A phenylalanine sits on a strand of the target, an aromatic ring among charged neighbours, in a site that also spans helices and polar loops. The target is a DUF3939 domain-containing protein from Bacillaceae, possibly just one domain of it, and the binder is a nanobody. All structures and outcomes here are computed, and none has been confirmed by experiment.

Target: MFFRKARKENKKKEEEEEEVVKEIEATIEEVRTAVNEFALNLDNGISLRSIVLDTHEIDFELLHSYLGGKPNKPFYMSKETFEVFEDPDYPKHIDHCQIACDQYFLETGEEPIVQGDKTRTISYFKLKNYLVKNPPFELFLDPNDRMVTHRKKSN

Starting nanobody: QVQLVESGGGLVQAGDSLRLACAASGISISNAAMGWFRQAPGKEREYIARIRPVGGITYYADSVKGRYTISRDNAKNTAYLQMNSLKPEDTANYYCAAVLGYYRTDDESDYQYWGQGTQVTVSS

Predicted structure:
């Protein structure tokens, strides 16, 4: 009895050691590249959202082979824009705002931006019927693809 | 190996409609922004339409707005460009392009994958 249990525990330990993935330092650019390479290998119809946890954290169990290991810090991704972040606060608010902007545009034919604002600041007042909670920071609408971004465009 | 193959080009008369298709292989377009560009003889390549991977939001250049419709069928891994009310000035080689992940989509240098082009000729 003890021999069988000890052998099974040794085999399990060997399997766990074979599954251990080293921790690495990774730049956000390296993570972006790994996400793109992973997306190339996805079957048709499978969404890249599949690597995004409910917390918006990227699931590196699926990506570590594209990086040579698991990053030693978390990275996050927006589900609506597929943008990678180091900051956990941005992807949730960007996703909610993107959905709101898209619905506003589809219903009205207009962009929900502050009138005359060259930096294209999103108007949360215009989105009052589409957005449950205003993001705690300014967001901007890219003029070429209507993607929501936290990056303010220079004049 | 990623390939984009355009089809549906040809010779048509002014006022006609035409539908271009861009069949993708080696890439899932459900995760890509898809764009259409065109190049008329002696002119620079012109960005004309795109569709985002999520949400179905589209963008069109002013020269084609209201006449062209970009769409996608993720199950067939194919993007489309419906072109209505064609004019002689729409004569060009039409290119499909794709970019995965986070993207900028109105500059041809941002697109990772390109088709070979399909010729559309609109006679008066």
């Amino acid at each position: 009895m003890f021999f069988r249990k000890a052998r099974k525990e040794n085999k399990k330990k060997e399997e766990e050691e074979e599954e251990v993935v080293k921790e690495i330092e990774a730049t956000i650019e390296e993570v972006r590249t790994a996400v793109n390479e992973f997306a190339l290998n996805l079957d048709n119809g499978i969404s890249l959202r599949s690597i995004v946890l409910d917390t918006h954290e990227i699931d590196f169990e699926l990506l570590h082979s594209y990086l040579g290991g698991k990053p030693n810090k978390p990275f996050y991704m927006s589900k609506e824009t597929f943008e990678v972040f180091e900051d956990p606060d941005y992807p949730k608010h960007i996703d909610h705002c993107q959905i709101a902007c898209d619905q506003y545009f589809l219903e009205t034919g207009e962009e929900p931006i502050v009138q005359g604002d060259k930096t294209r600041t999103i108007s949360y007042f215009k989105l009052k019927n589409y957005l449950v909670k205003n993001p705690p920071f300014e967001l901007f609408l890219d003029p070429n693809d209507r993607m929501v971004t936290h990056r303010k465009k220079s004049n | 190996q990623v390939q984009l193959v355009e089809s549906g080009g040809g010779l048509v008369q002014a006022g006609d409609s035409l539908r271009l298709a861009c069949a993708a292989s080696g890439i899932s377009i459900s995760n890509a922004a898809m764009g259409w560009f065109r190049q008329a003889p002696g002119k620079e390549r012109e960005y004309i339409a795109r569709i985002r991977p999520v949400g179905g939001i589209t963008y069109y250049a002013d020269s084609v707005k209201g006449r062209y419709t970009i769409s996608r069928d993720n199950a067939k891994n194919t993007a489309y460009l419906q072109m209505n009310s064609l004019k002689p000035e729409d004569t060009a080689n039409y290119y499909c392009a794709a970019v995965l992940g986070y993207y900028r989509t109105d500059d041809e240098s941002d697109y990772q994958y390109w088709g070979q082009g399909t010729q559309v000729t609109v006679s008066s």

Numbering runs sequentially along each chain, with no antibody scheme. Each variant mutates the running best, at first the starting nanobody, and is compared with it.

## Y102K

The binder's Y102, in CDR3, forms a backbone-to-backbone hydrogen bond with that target phenylalanine, F82, and rests against the neighbouring E83. What does Y102K do?

It is predicted to destabilize the complex severely, and the running best stays. The variant has no reliable modelled pose. Lysine could in principle pair with a glutamate, but a flexible chain is probably a poor substitute for a broad ring.

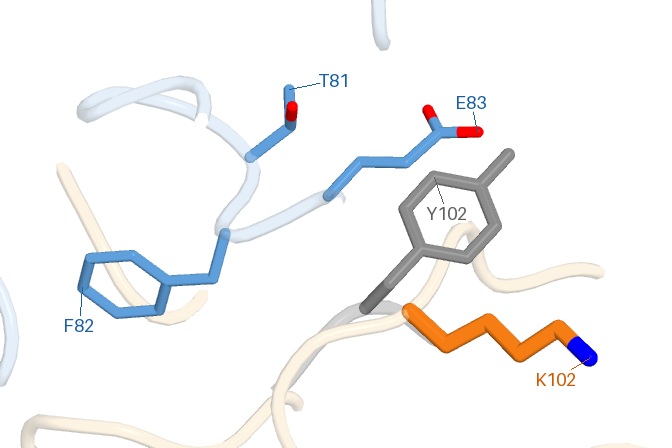
Y102K near target T81, F82 and E83, with the old side chain gray, the new one orange and target residues blue. Dashes in these pictures mark polar contacts in a single prediction; only those that persist from model to model count as bonds in the text.

## Y59F

In the binder's CDR2, Y59 lies against target N144. How does Y59F, which removes only the hydroxyl, fare?

Predicted affinity is lower, so tyrosine stays. No dependable pose emerges. The hydroxyl may suit this polar target loop, although the contacts show no hydrogen bond that would explain the loss.

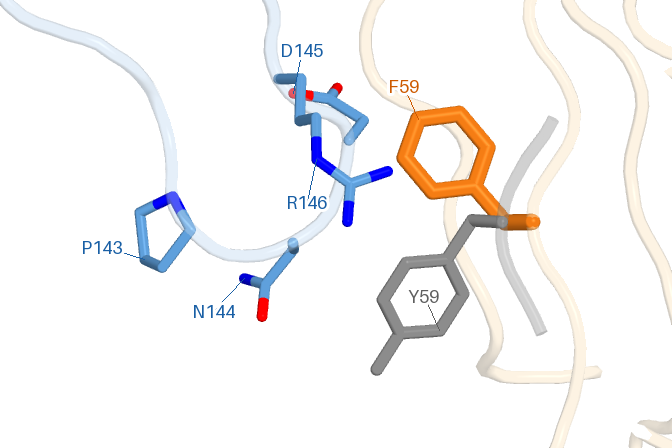
Y59F beside target P143, N144, D145 and R146.

## S30G

The binder's S30, in CDR1, only grazes target G45 and I46. What follows when S30G removes its side chain?

The mutation is predicted to stabilize the complex and joins the running best. G30 makes no consistent contact, and binder N77 stops packing against target N44. The contacts do not explain the gain; glycine may let CDR1 adopt a more comfortable backbone shape.

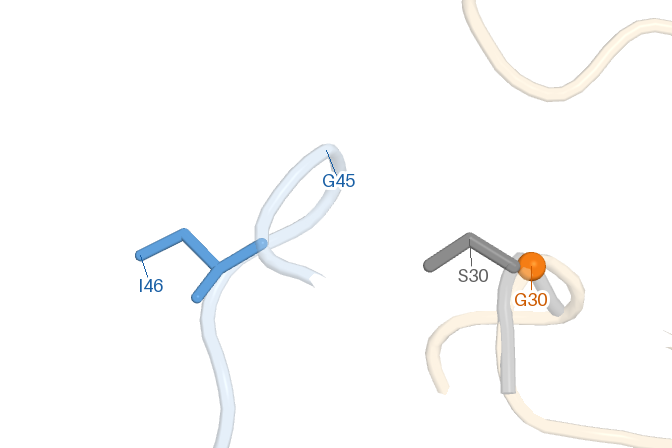
S30G next to target G45 and I46.

## Y103I

The binder's Y103, in CDR3, starts out against target M147 but only brushes N36 in the running best. What is the effect of Y103I?

Predicted affinity falls, and the mutation is dropped. I103 just reaches target D145. Binder I27 gains packing with target L40, while binder Y102 loses its packing with F82. A branched side chain may support the CDR3 conformation less well than a flat ring.

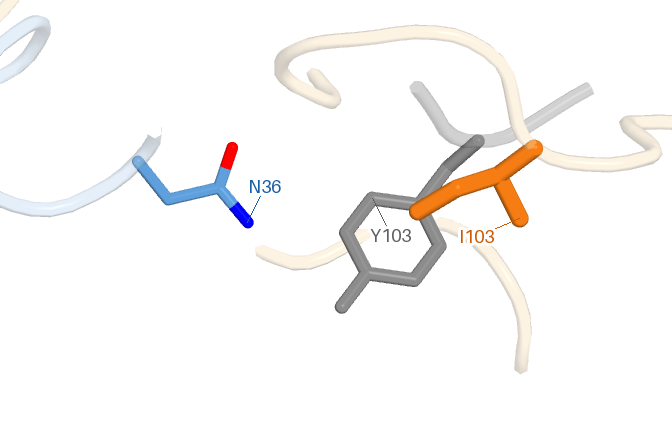
Y103I with target N36.

## Y113L

Further along CDR3, the binder's Y113 leans on L40 of a target helix. How does Y113L compare?

Predicted affinity is much lower, and Y113 is retained. The variant cannot be placed on the target with confidence. Two leucines are chemically compatible, so the trouble may be shorter reach or the loss of a ring that braces the loop.

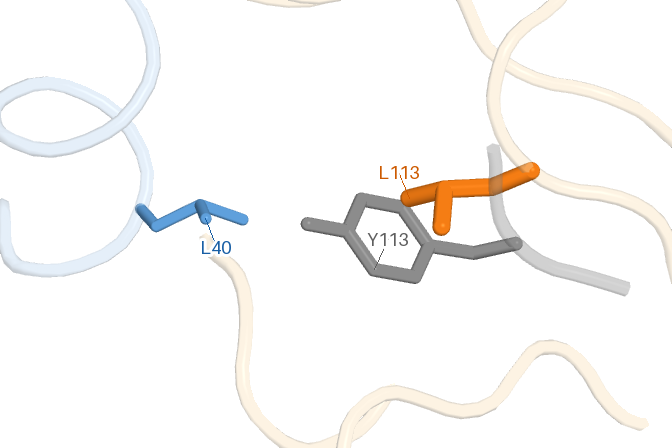
Y113L beside target L40.

## Y102F

Binder Y102 now packs against target F82 and E83. What happens when Y102F takes away its hydroxyl?

Predicted affinity is essentially unchanged, and the running best keeps tyrosine. F102 still rests on E83, though no longer on F82. Binder S28 gains a hydrogen bond and packing with target N44, binder T105 meets target D142, and binder R52 loses its bond to the backbone of target R146. The ring appears to matter more than the hydroxyl.

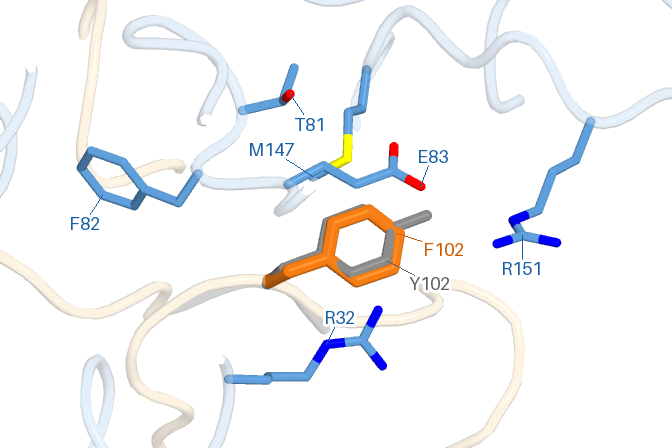
Y102F among target R32, T81, F82, E83, M147 and R151.

## N31Y

The binder's N31, in CDR1, hydrogen-bonds to the backbone of target I46 and L48 and nestles against S47 and L48. What does the larger side chain of N31Y bring?

It is predicted to destabilize the complex greatly and is discarded. No trustworthy pose is found. A small amide can both donate and accept hydrogen bonds close to a backbone, and tyrosine is probably too long and bulky for that job.

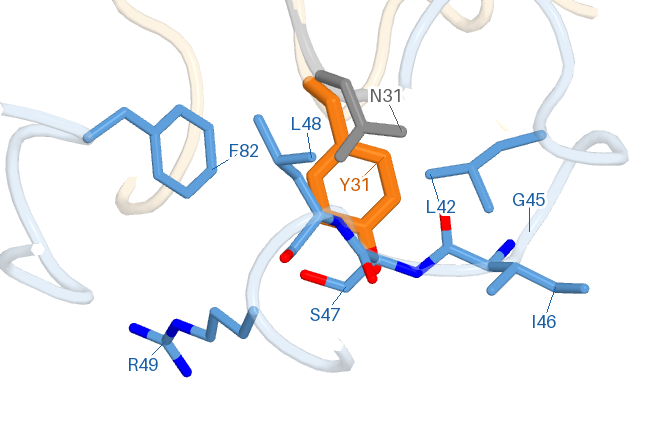
N31Y, laid onto the earlier design's pose, with target L42, G45, I46, S47, L48, R49 and F82.

## Y102N

With binder Y102 still against target F82 and E83, how does the small polar residue of Y102N perform?

Predicted affinity is lower, leaving the running best as it is. N102 makes only glancing contact with target T81 and F82. Asparagine likely offers too little surface to cover this strand as an aromatic ring does.

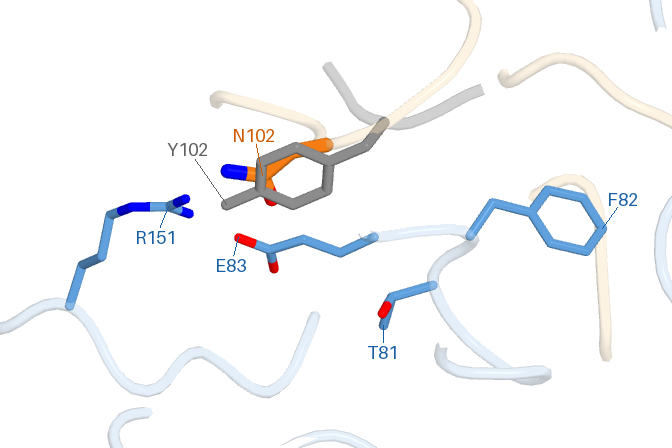
Y102N near target T81, F82, E83 and R151.

## R104F

The binder's R104, in CDR3, lies along target M147 and hydrogen-bonds to the backbone of V148. What comes of R104F?

Predicted affinity drops sharply, so arginine remains. The variant lacks a credible pose. Phenylalanine could pack against methionine, but it cannot donate a side-chain hydrogen bond, and it removes a positive charge that may suit the nearby acidic residues.

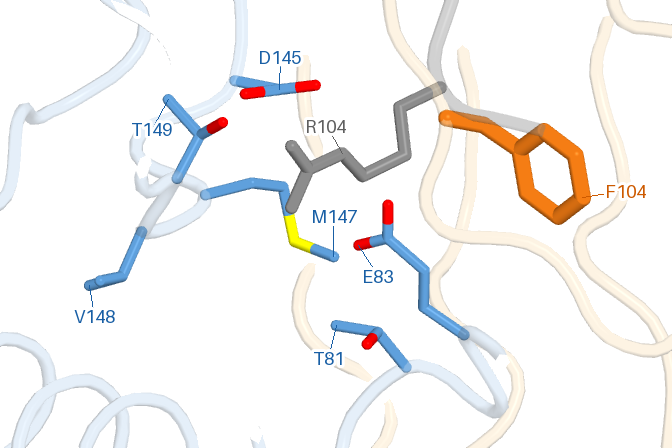
R104F with target T81, E83, D145, M147, V148 and T149.

## I27H

In CDR1, the binder's I27 makes only faint contact with target L40 and N44. What does I27H change?

Predicted affinity is higher, and H27 joins G30 in the running best. The histidine packs against L40 and hydrogen-bonds to its backbone and to N41. Binder S28 gains a backbone-to-backbone bond with L40, while binder N31 and N77 pack against target F82 and N44, respectively.

Some contacts go: binder I57 leaves target L106, binder L100 leaves A39, and binder T58 loses its backbone bond to R146. The net gain plausibly comes from a ring that can both cover the leucine and bond with the polar groups around it.

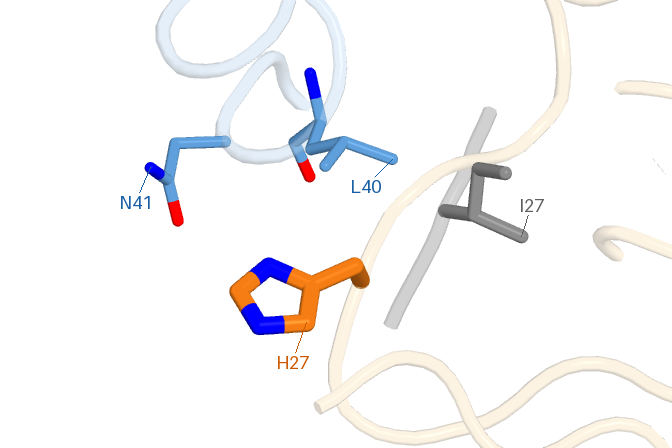
I27H beside target L40 and N41.

## I57G

The binder's I57, in CDR2, now just skims target D102 and D145. What is the result of I57G?

It is predicted to stabilize the complex and is carried forward. G57 lightly touches target D145 and R146, and binder T58 regains its backbone hydrogen bond to R146. Removing a poorly packed hydrophobic group from between acidic residues may let the loop settle closer.

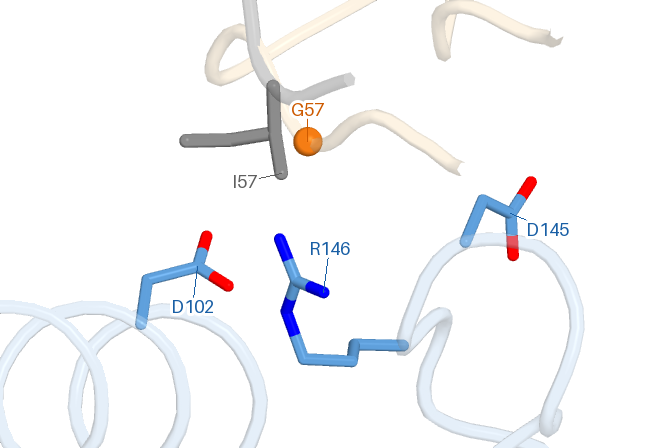
I57G near target D102, D145 and R146.

## Y102Q

In the running best, binder Y102 rests against target E83 and R151. How does the longer amide of Y102Q fare?

Predicted affinity is far lower, and the mutation is set aside. Q102 is modelled in a different place, against target R32 and with a backbone hydrogen bond to N36. As with lysine and asparagine, the likely problem is the missing ring, which seems to help seat CDR3 by E83.

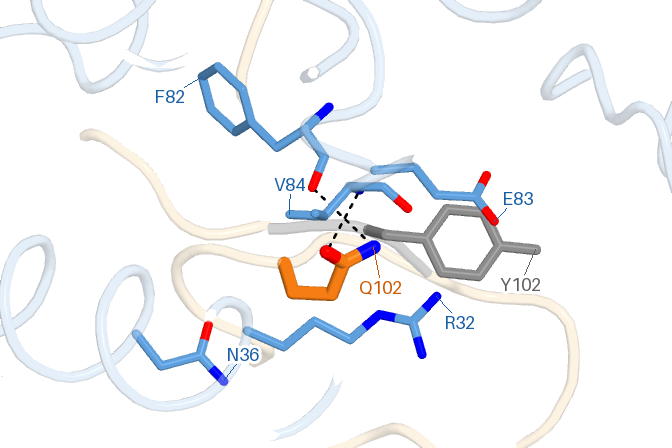
Y102Q, with the old binder laid onto the new pose, among target R32, N36, F82, E83 and V84.

## P53V

The binder's P53, in CDR2, sits against the ring of target F82. What does P53V do to the complex?

It is predicted to destabilize it strongly, so proline stays. V53 still packs against F82, but binder N31 no longer does, and the backbone bonds from binder S28 to target L40 and binder N74 to target G45 disappear. Proline probably fixes a loop shape on which these other contacts depend.

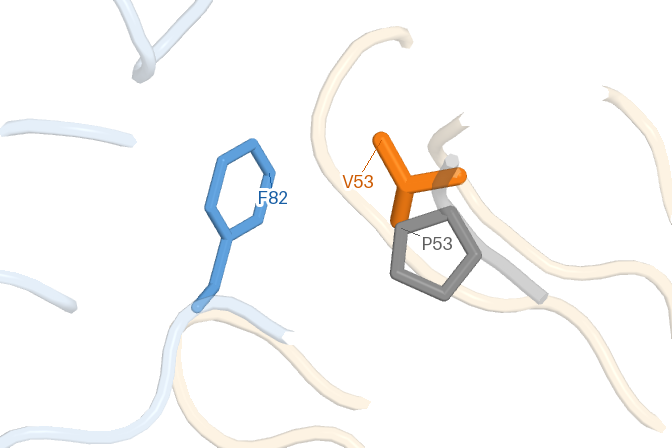
P53V against target F82.

## Y59R

Binder Y59 continues to lie against target N144, in a loop that also holds D142 and D145. What happens with the positive charge of Y59R?

Predicted affinity is much lower, and the running best is unchanged. No convincing pose results, despite the acidic neighbours. Since phenylalanine also loses ground, this position may need both the ring and the polar tip of tyrosine.

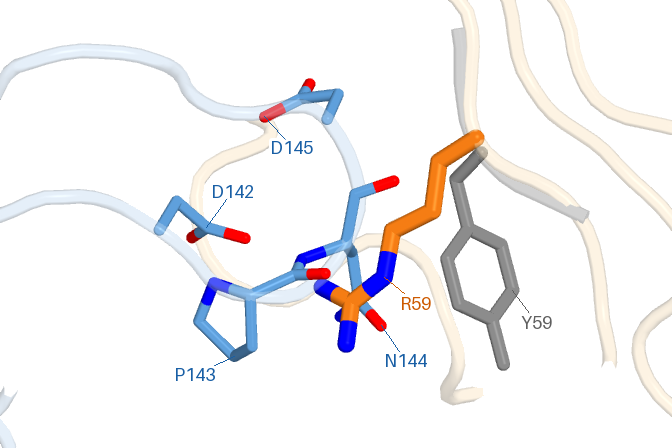
Y59R, laid onto the earlier design's pose, beside target D142, P143, N144 and D145.

## S28I

The binder's S28, in CDR1, shares a backbone-to-backbone hydrogen bond with target L40. How does S28I turn out?

It is predicted to destabilize the complex heavily and is not kept. I28 holds no stable contact, binder H27 shifts its packing from target L40 to L42, and binder N77 stops packing against N44. Even a backbone bond depends on the side chain, and a bulky branched one probably prevents the close approach.

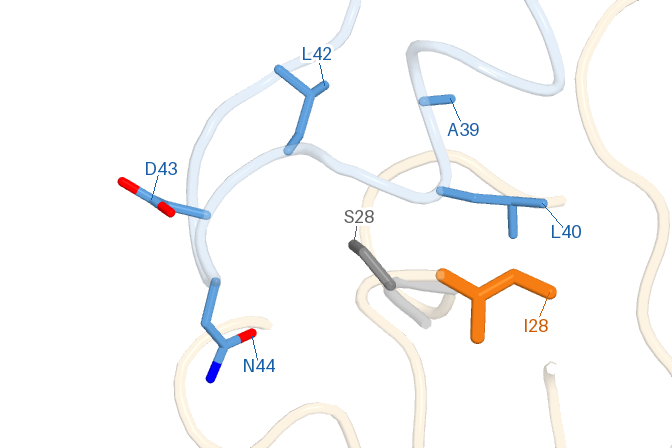
S28I near target A39, L40, L42, D43 and N44.

## R52F

The binder's R52, in CDR2, forms a salt bridge with target D102, hydrogen-bonds to Q98 and the backbone of R146, and packs against D145 and M147. What follows from R52F?

Predicted affinity falls steeply, and arginine is retained. The variant has no reliable placement. A phenyl ring offers packing surface, but it likely leaves these polar target groups without a partner.

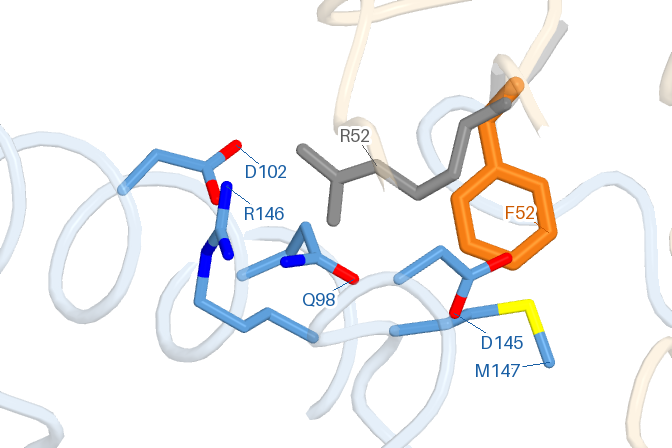
R52F, laid onto the earlier design's pose, among target Q98, D102, D145, R146 and M147.

## R52E

Binder R52 keeps the same partners, including target D102 and D145. How does R52E, polar but oppositely charged, compare?

It is predicted to destabilize the complex severely, so the running best holds. Again no dependable pose emerges. Glutamate probably repels the aspartates and, like phenylalanine, cannot supply arginine's hydrogen-bond donors.

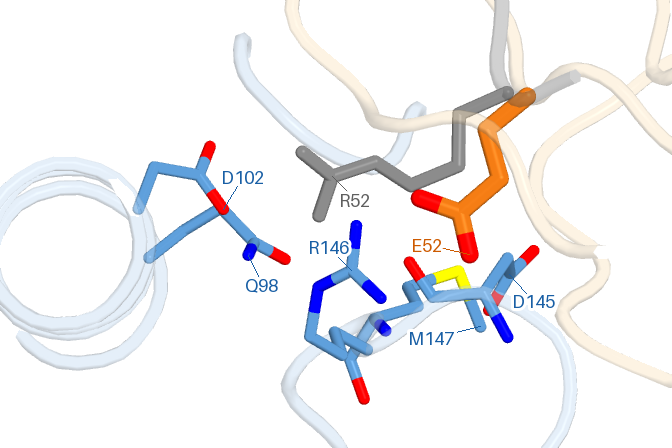
R52E, laid onto the earlier design's pose, with target Q98, D102, D145, R146 and M147.

## Y103F

The binder's Y103 now rests against target M147. What is the effect of Y103F?

Predicted affinity is about level, and tyrosine stays. F103 only brushes target D142. Binder Y102 trades target R151 for M147, and binder R104 gains packing with D142 and T149. Set beside the isoleucine result, this suggests that a ring helps to shape CDR3 while the hydroxyl is dispensable.

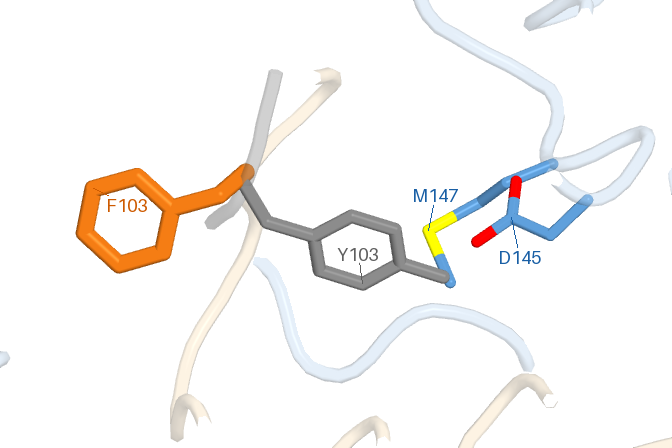
Y103F near target D145 and M147.

## What the target wants

The overall best is I27H/S30G/I57G, with much higher predicted affinity than the starting nanobody.

Final nanobody: QVQLVESGGGLVQAGDSLRLACAASGHSIGNAAMGWFRQAPGKEREYIARIRPVGGGTYYADSVKGRYTISRDNAKNTAYLQMNSLKPEDTANYYCAAVLGYYRTDDESDYQYWGQGTQVTVSS

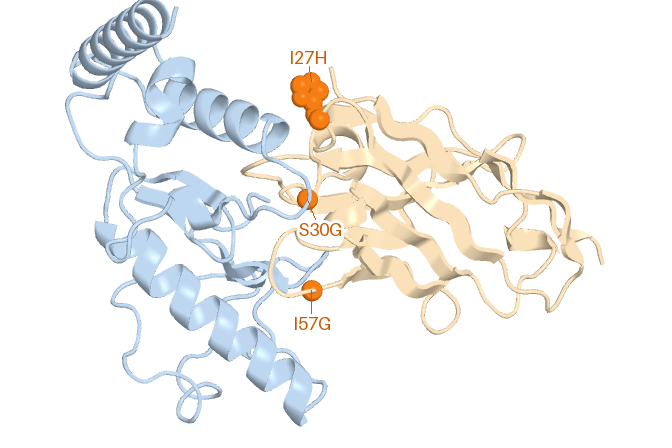
The whole final complex, with the target pale blue, the binder pale orange and the side chains that differ from the start as orange spheres.

The predictions favor arginine at binder position 52, where its charge and hydrogen-bond donors meet target Q98, D102 and the R146 backbone. Around target L40 they favor histidine at binder position 27, a small serine at 28 and tyrosine at 113. A compact asparagine at 31 suits the backbone of target I46 and L48, and proline at 53 suits the ring of F82.

Binder positions 102 and 103 do best with aromatic rings, either tyrosine or phenylalanine. At 59, against target N144, tyrosine is preferred, and at 104 arginine beats phenylalanine. Glycine is favored at 30 and 57, where the original side chains make little contact.

The predictions argue against adding bulk where CDR1 approaches the target backbone, replacing the CDR3 rings with aliphatic or polar chains, and removing or reversing the charge at binder position 52. Adding a positive charge near acidic target residues is no shortcut: at 59 and 102, keeping the tyrosine is predicted to be far better.